# Side-chain replacements in a minibinder against a DUF211 domain protein

The target was the DUF211 domain-containing protein from Candidatus Bathyarchaeota.

Target sequence: MERSVIRRLVLDVLKPHEPSLPEFASHVCKTPGVNSVNVMLVEMDEKTESLRVIVEGDEIDFELLKKNLGECGAVIHSVDEVVVSRPVPEGSRS

Starting binder sequence: SFRRLVEARKAELRRRIAAAGPGVTPAEASDIVAEIVAAVPISKSESKRLPKALLELLIDLMQ

Backbone model:
Amino acid sequence: MERSVIRRLVLDVLKPHEPSLPEFASHVCKTPGVNSVNVMLVEMDEKTESLRVIVEGDEIDFELLKKNLGECGAVIHSVDEVVVSRPVPEGSRS
Amino acid sequence: SFRRLVEARKAELRRRIAAAGPGVTPAEASDIVAEIVAAVPISKSESKRLPKALLELLIDLMQ
């Protein structure tokens, strides 16, 4: 079976109020294989926040992404979308 | 009832955090919550209530 890589994830995430959304997004973006992170506040509760998190990258390491989310006290409630593809050959990007 | 389910899962979280000891990391604690939630089949309409309750308790426990 040919190798496939994760290009995009859409996550439903629960997080404490800290860290802030910019700090959280920056932390998640440091995950190897991640090129961009979009974080949208969906619901604010007394102690927690529900977020829609879109992660895009060339070869996203999902297990390390989960670990990095956990370092912020966050948990993934559900994976709502996953996009996988074959790796892009080196030098085909401009 | 759902309420009894939540209280049982909170008790489990307390036991697992205590067993992990004072050196438990935020990442490890978040994994424990995820494991407890994954072990329980719940309806789609209640899907966020349990993980929210457990995360709230975790915040208190991890001060």

Nothing was measured in the laboratory, so all structures and outcomes are computed predictions.

## The contact faces of binder helices 2 and 3

The first mutant combined Pro26 to Asn with Ser47 to Leu, and predicted binding showed a loss relative to the parent (the best design so far, here the starting binder). Binder Pro26, in helix 2, had rested against target Glu71, and binder Ser47, in helix 3, had hydrogen-bonded to target His77. A leucine side chain cannot make that bond, but the mutant could not be placed reliably, and neither replacement could be singled out.

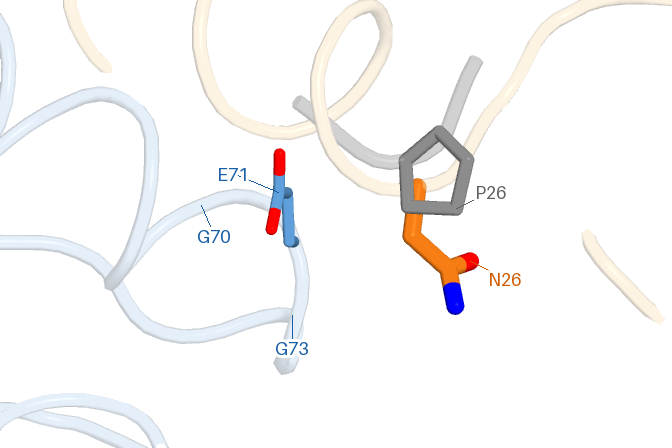
Pro26 to Asn near target Gly70, Glu71 and Gly73, with the old side chain gray, the new one orange and target residues blue. Each close-up shows one of several predicted models, with close polar atoms joined by dashes; the description keeps to bonds found in a majority of the models.

The Leu55 to Tyr replacement severely compromised predicted affinity. Binder Leu55 had nestled against target Leu14, Lys15 and Thr48. No dependable complex emerged with tyrosine, whose larger, more polar side chain may have fitted this site poorly.

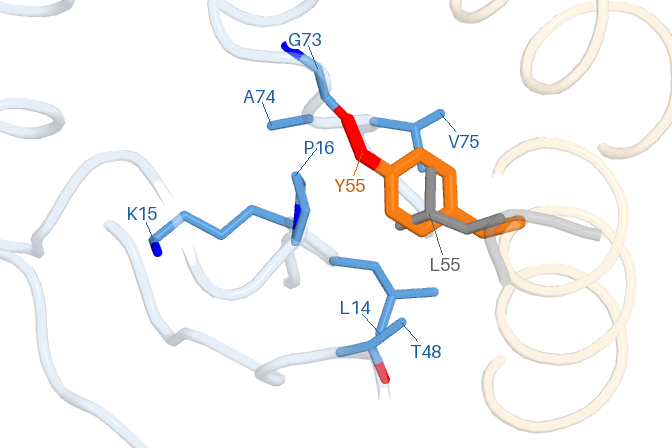
Leu55 to Tyr near target Leu14, Lys15, Pro16 and Thr48.

After Ser30 to Thr, the binder was predicted to hold the target more tightly than the parent did. Binder Ser30 had hydrogen-bonded to the backbone of target Gly70 and Ala74. Threonine instead packed against target Gly70, Gly73 and Val75, while binder Val33 lost its contact with Val75. Glycines leave the backbone accessible, and covering it with an extra methyl group may have outweighed the lost bonds. This mutant became the parent.

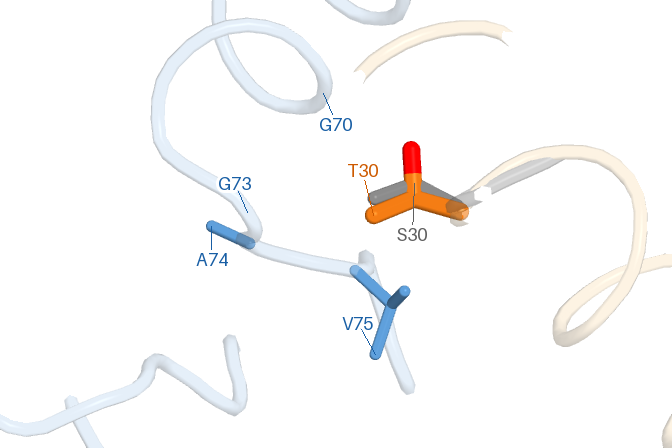
Ser30 to Thr beside target Gly70, Gly73, Ala74 and Val75.

For the mutant pairing Thr30 to Tyr with Ser47 to Thr, modelled binding fell far below that of the parent. Tyrosine was plausibly too large to lie against target Gly70 and Gly73, and branching at binder position 47 might have disturbed the bond to target His77. Without a reliable bound structure, both explanations remained conjecture.

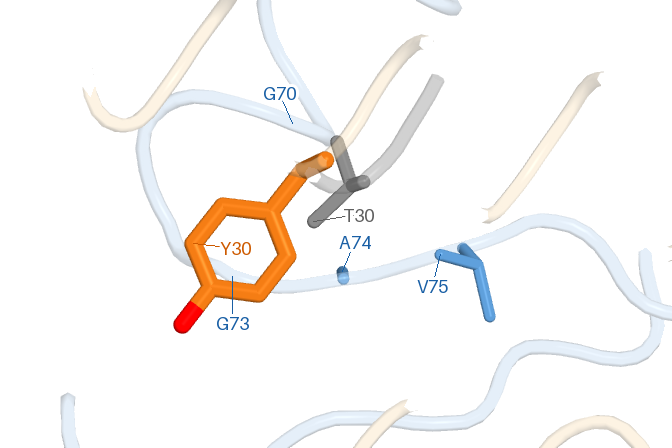
Thr30 to Tyr beside target Gly70, Gly73, Ala74 and Val75.

## The salt bridges and the target's glycine patch

Together, Lys48 to Arg and Asp60 to Ala reduced predicted affinity. At binder position 48, arginine preserved both the salt bridge to target Asp12 and the packing against target His77. Alanine at position 60 gave up a salt bridge to target Lys47 and formed no lasting contact. That missing charge pair was the likelier cause, although it was not tested alone.

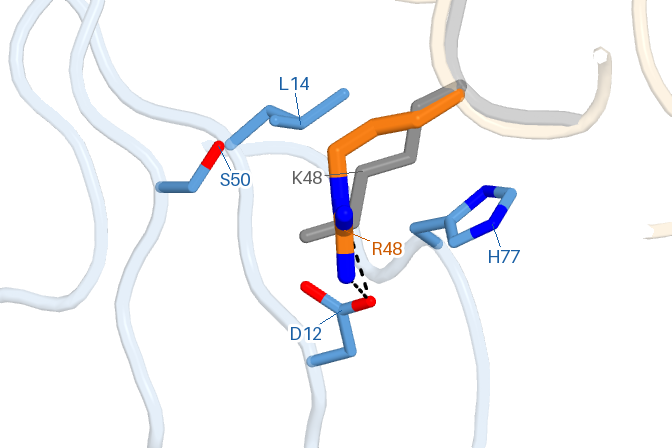
Lys48 to Arg with target Asp12, Leu14, Ser50 and His77.

With Thr30 to Ala and Glu56 to Asp, the binder was expected to grip more loosely than the parent. Binder Ala30 only grazed target Gly70, Ala74 and Val75, although binder Val33 regained its contact with Val75. The shorter acid at position 56 still lay against target Lys47, so the contacts pointed tentatively to thinner packing at position 30.

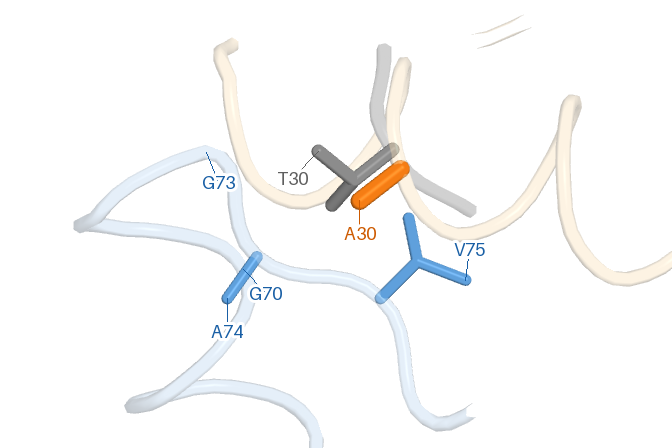
Thr30 to Ala beside target Gly70, Gly73, Ala74 and Val75.

Binding was next computed for Lys48 to Gln with Lys52 to His, and the result was a large loss. In the parent, Lys48 had paired with target Asp12, and Lys52 with target Glu43 and Asp45. The mutant had no trustworthy bound arrangement, perhaps because neutral glutamine and mostly uncharged histidine were poor partners for these acids.

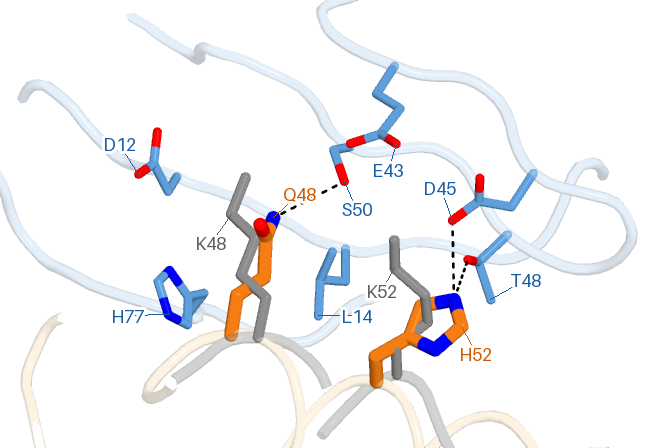
Lys48 to Gln and Lys52 to His near target Asp12, Glu43, Asp45 and His77.

On its own, Lys48 to His weakened predicted affinity. Histidine still touched target Asp12 and His77, but a hydrogen bond replaced the salt bridge to Asp12. Elsewhere, binder Ala27 lost a backbone hydrogen bond to target Gly70, while binder Val33 and Pro51 gained packing against target Val75 and His77, respectively. The new contacts apparently did not make up for the lost ones.

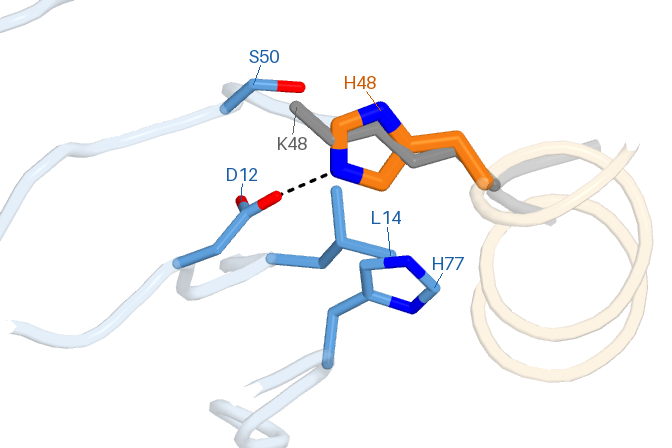
Lys48 to His with target Asp12, Leu14, Ser50 and His77.

Following Ala27 to Pro and Ser45 to Pro, the modelled binder held on more firmly than the parent. Binder Pro27 kept alanine's packing against target Gly70 and Glu71 and reached target Lys67, though without the backbone hydrogen bond to Gly70. Binder Val33 returned to target Val75, and binder Pro26 eased away from target Glu71. Position 45 had no stable target contact before or after. Broader packing or a stiffer backbone may have helped, but the two prolines were not tested separately. Both were carried forward.

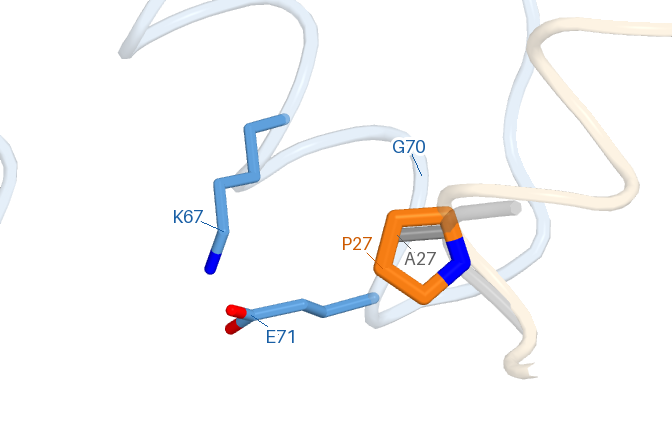
Ala27 to Pro against target Lys67, Gly70 and Glu71.

## The target's strands and their neighbouring helix

For Lys48 to Asn with Glu56 to Gln, the predicted result was a large loss of binding relative to the new parent. Binder Asn48 packed against target His77 and made a backbone hydrogen bond with it, but the salt bridge to target Asp12 was gone. Binder Gln56 merely brushed target Asp45, Lys47 and Thr48, and binder Lys52 left target Leu14. Both replacements removed a charge facing an opposite one, so either could have contributed.

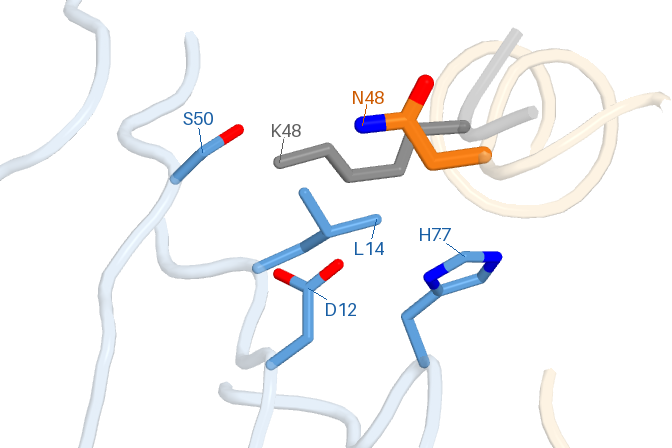
Lys48 to Asn with target Asp12, Leu14, Ser50 and His77.

The combination of Pro26 to Gln and Pro51 to Tyr lowered computed affinity. Binder Gln26 leaned on target Glu71, and Tyr51 extended proline's contact with target Leu14 to Val75 and His77. Binder Lys48 gained a backbone hydrogen bond with target His77, whereas binder Val33 lost target Val75. These mostly richer contacts did not explain the decline.

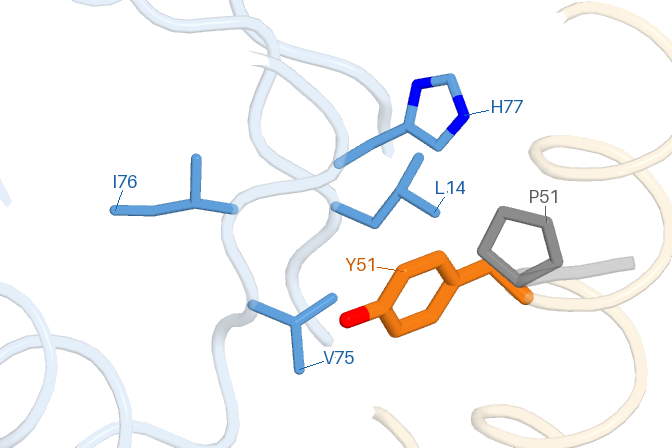
Pro51 to Tyr among target Leu14, Val75, Ile76 and His77.

After Pro27 to Tyr and Lys52 to Tyr, the predicted hold on the target was much looser than the parent's. The replacements removed the proline that lay along the target helix and the charge that paired with target Glu43 and Asp45. Either change might have been costly, but the mutant's placement was too uncertain to show new contacts.

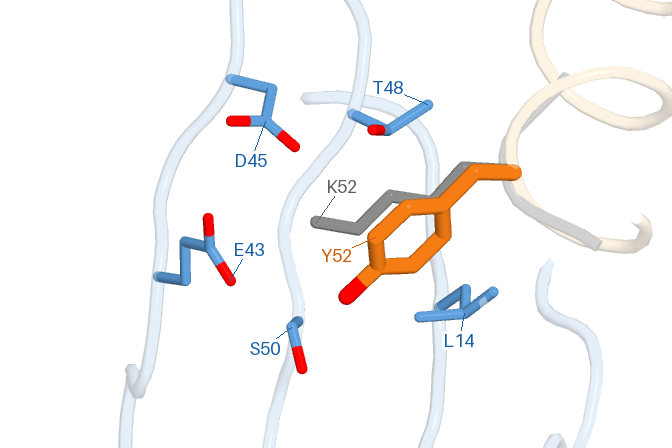
Lys52 to Tyr near target Leu14, Glu43 and Asp45.

Modelling Thr30 to Arg with Lys48 to Arg gave a steep loss of binding and no credible complex. Arginine at binder position 48 had earlier kept lysine's contacts. Suspicion therefore fell more on position 30, where a long, charged side chain would face the target backbone around Gly70 and Gly73, although the effects were not separated.

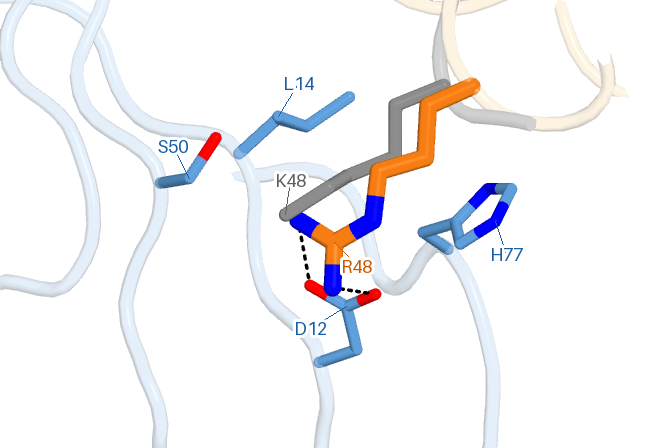
Lys48 to Arg near target Asp12, Leu14, Ser50 and His77.

The Thr30 to Ser reversion sharply cut predicted affinity. Serine recovered its hydrogen bonds to the backbone of target Gly70 and Ala74 but surrendered the packing against target Gly73 and Val75. The exchange had now favored threonine in both directions, suggesting that a close fit mattered more here than those bonds.

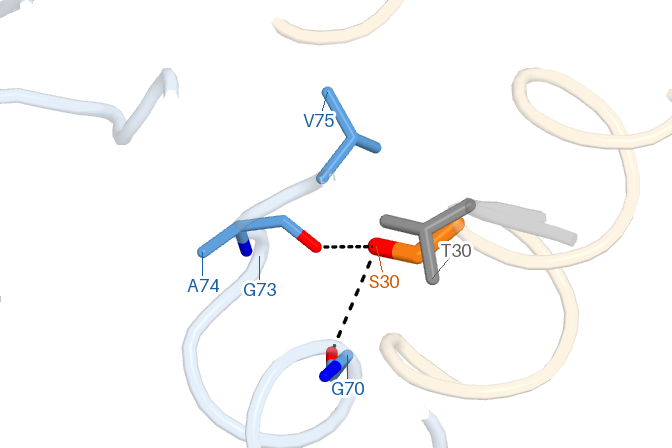
Thr30 to Ser beside target Gly70, Gly73, Ala74 and Val75.

## The surface around target Leu14

Carrying Pro45 to Gln and Lys52 to Leu, the binder was predicted to hold on far more weakly than the parent. Binder Leu52 packed against target Leu14 and Thr48 but could not replace the salt bridges to target Glu43 and Asp45. Position 45 still made no lasting contact, and binder Val33 lost target Val75. The missing charge offered the simplest explanation, though removing the proline may also have mattered.

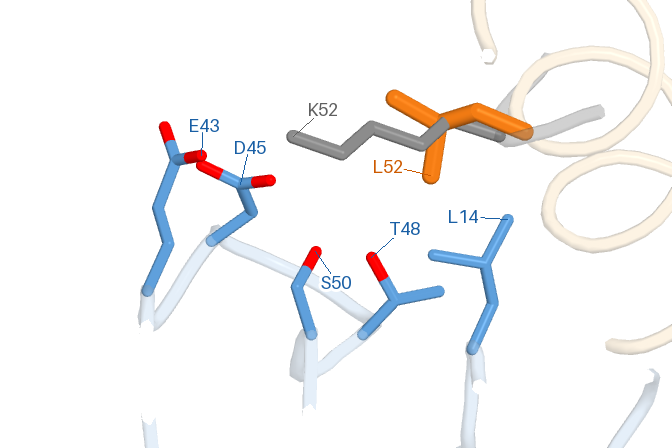
Lys52 to Leu near target Leu14, Glu43, Asp45 and Thr48.

For Val33 to Leu with Pro51 to Met, predicted binding showed a large gain over the parent. Binder Pro51 had touched only target Leu14, whereas methionine also reached Val75, Ile76 and His77. Binder Lys44 and Lys48 gained backbone hydrogen bonds with target His77, and Lys44 packed against it too. Binder Leu33 only skimmed target Val75, making methionine the likelier, though unproven, contributor. Its flexible chain may have followed this largely nonpolar surface better than the rigid tyrosine tried earlier. Both replacements were kept.

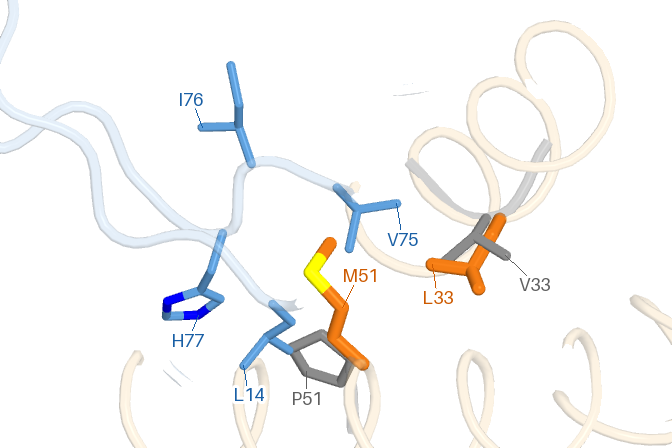
Pro51 to Met and Val33 to Leu with target Leu14, Val75, Ile76 and His77.

In this new parent, Leu55 to Tyr greatly diminished expected affinity. Tyrosine retained target Leu14 and Thr48, left Lys15, reached Pro16, Gly73 and Val75, and hydrogen-bonded to the Gly73 backbone. However, binder Pro27 lost target Lys67, binder Thr30 lost target Gly70, and binder Lys44 lost its backbone bond with target His77. The ring seemed to gain its contacts by unseating other parts of the interface.

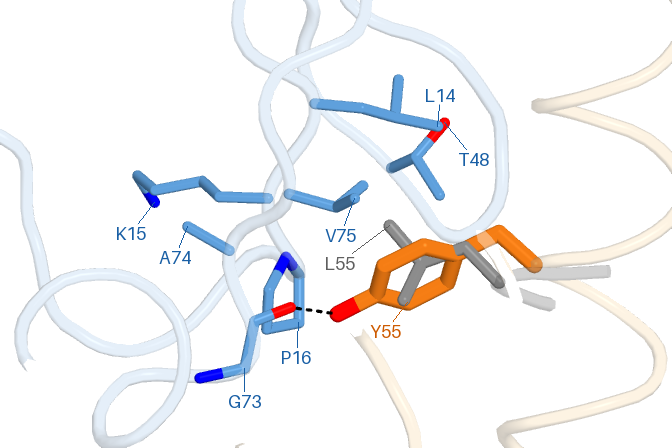
Leu55 to Tyr among target Leu14, Pro16, Thr48, Gly73 and Val75.

## The interface as a whole

The best design carried Ala27 to Pro, Ser30 to Thr, Val33 to Leu, Ser45 to Pro and Pro51 to Met. Its interface was modelled with confidence, and it was predicted to bind far better than the starting binder.

Final binder sequence: SFRRLVEARKAELRRRIAAAGPGVTPPEATDILAEIVAAVPISKPESKRLMKALLELLIDLMQ

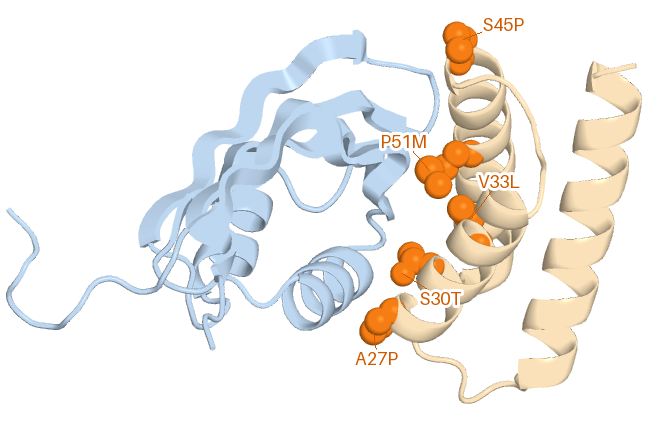
The final complex, with the target pale blue, the binder pale orange and side chains that differ from the start as orange spheres.

On binder helix 2, the predictions favored compact side chains: Thr30 against target Gly70, Gly73 and Val75, and Pro27 against the target helix. On helix 3 they favored nonaromatic, hydrophobic Met51 and Leu55 around target Leu14. Complementary charges flanked this centre, pairing binder Lys48 with target Asp12, binder Lys52 with target Glu43 and Asp45, binder Lys44 with target Asp80, and binder Asp60 with target Lys47. Binder Ser47 hydrogen-bonded to target His77, while binder Glu56 and Ile59 lay against target Lys47.

The clearest things to avoid, each tested alone, were serine at binder position 30, histidine at 48 and tyrosine at 55. Paired replacements also argued against bulky residues or alanine at 30, tyrosine at 27 or 51, and removing the charges at 48, 52 or 60. Overall, the predictions favored added packing that left the salt bridges and the seating of both helices intact.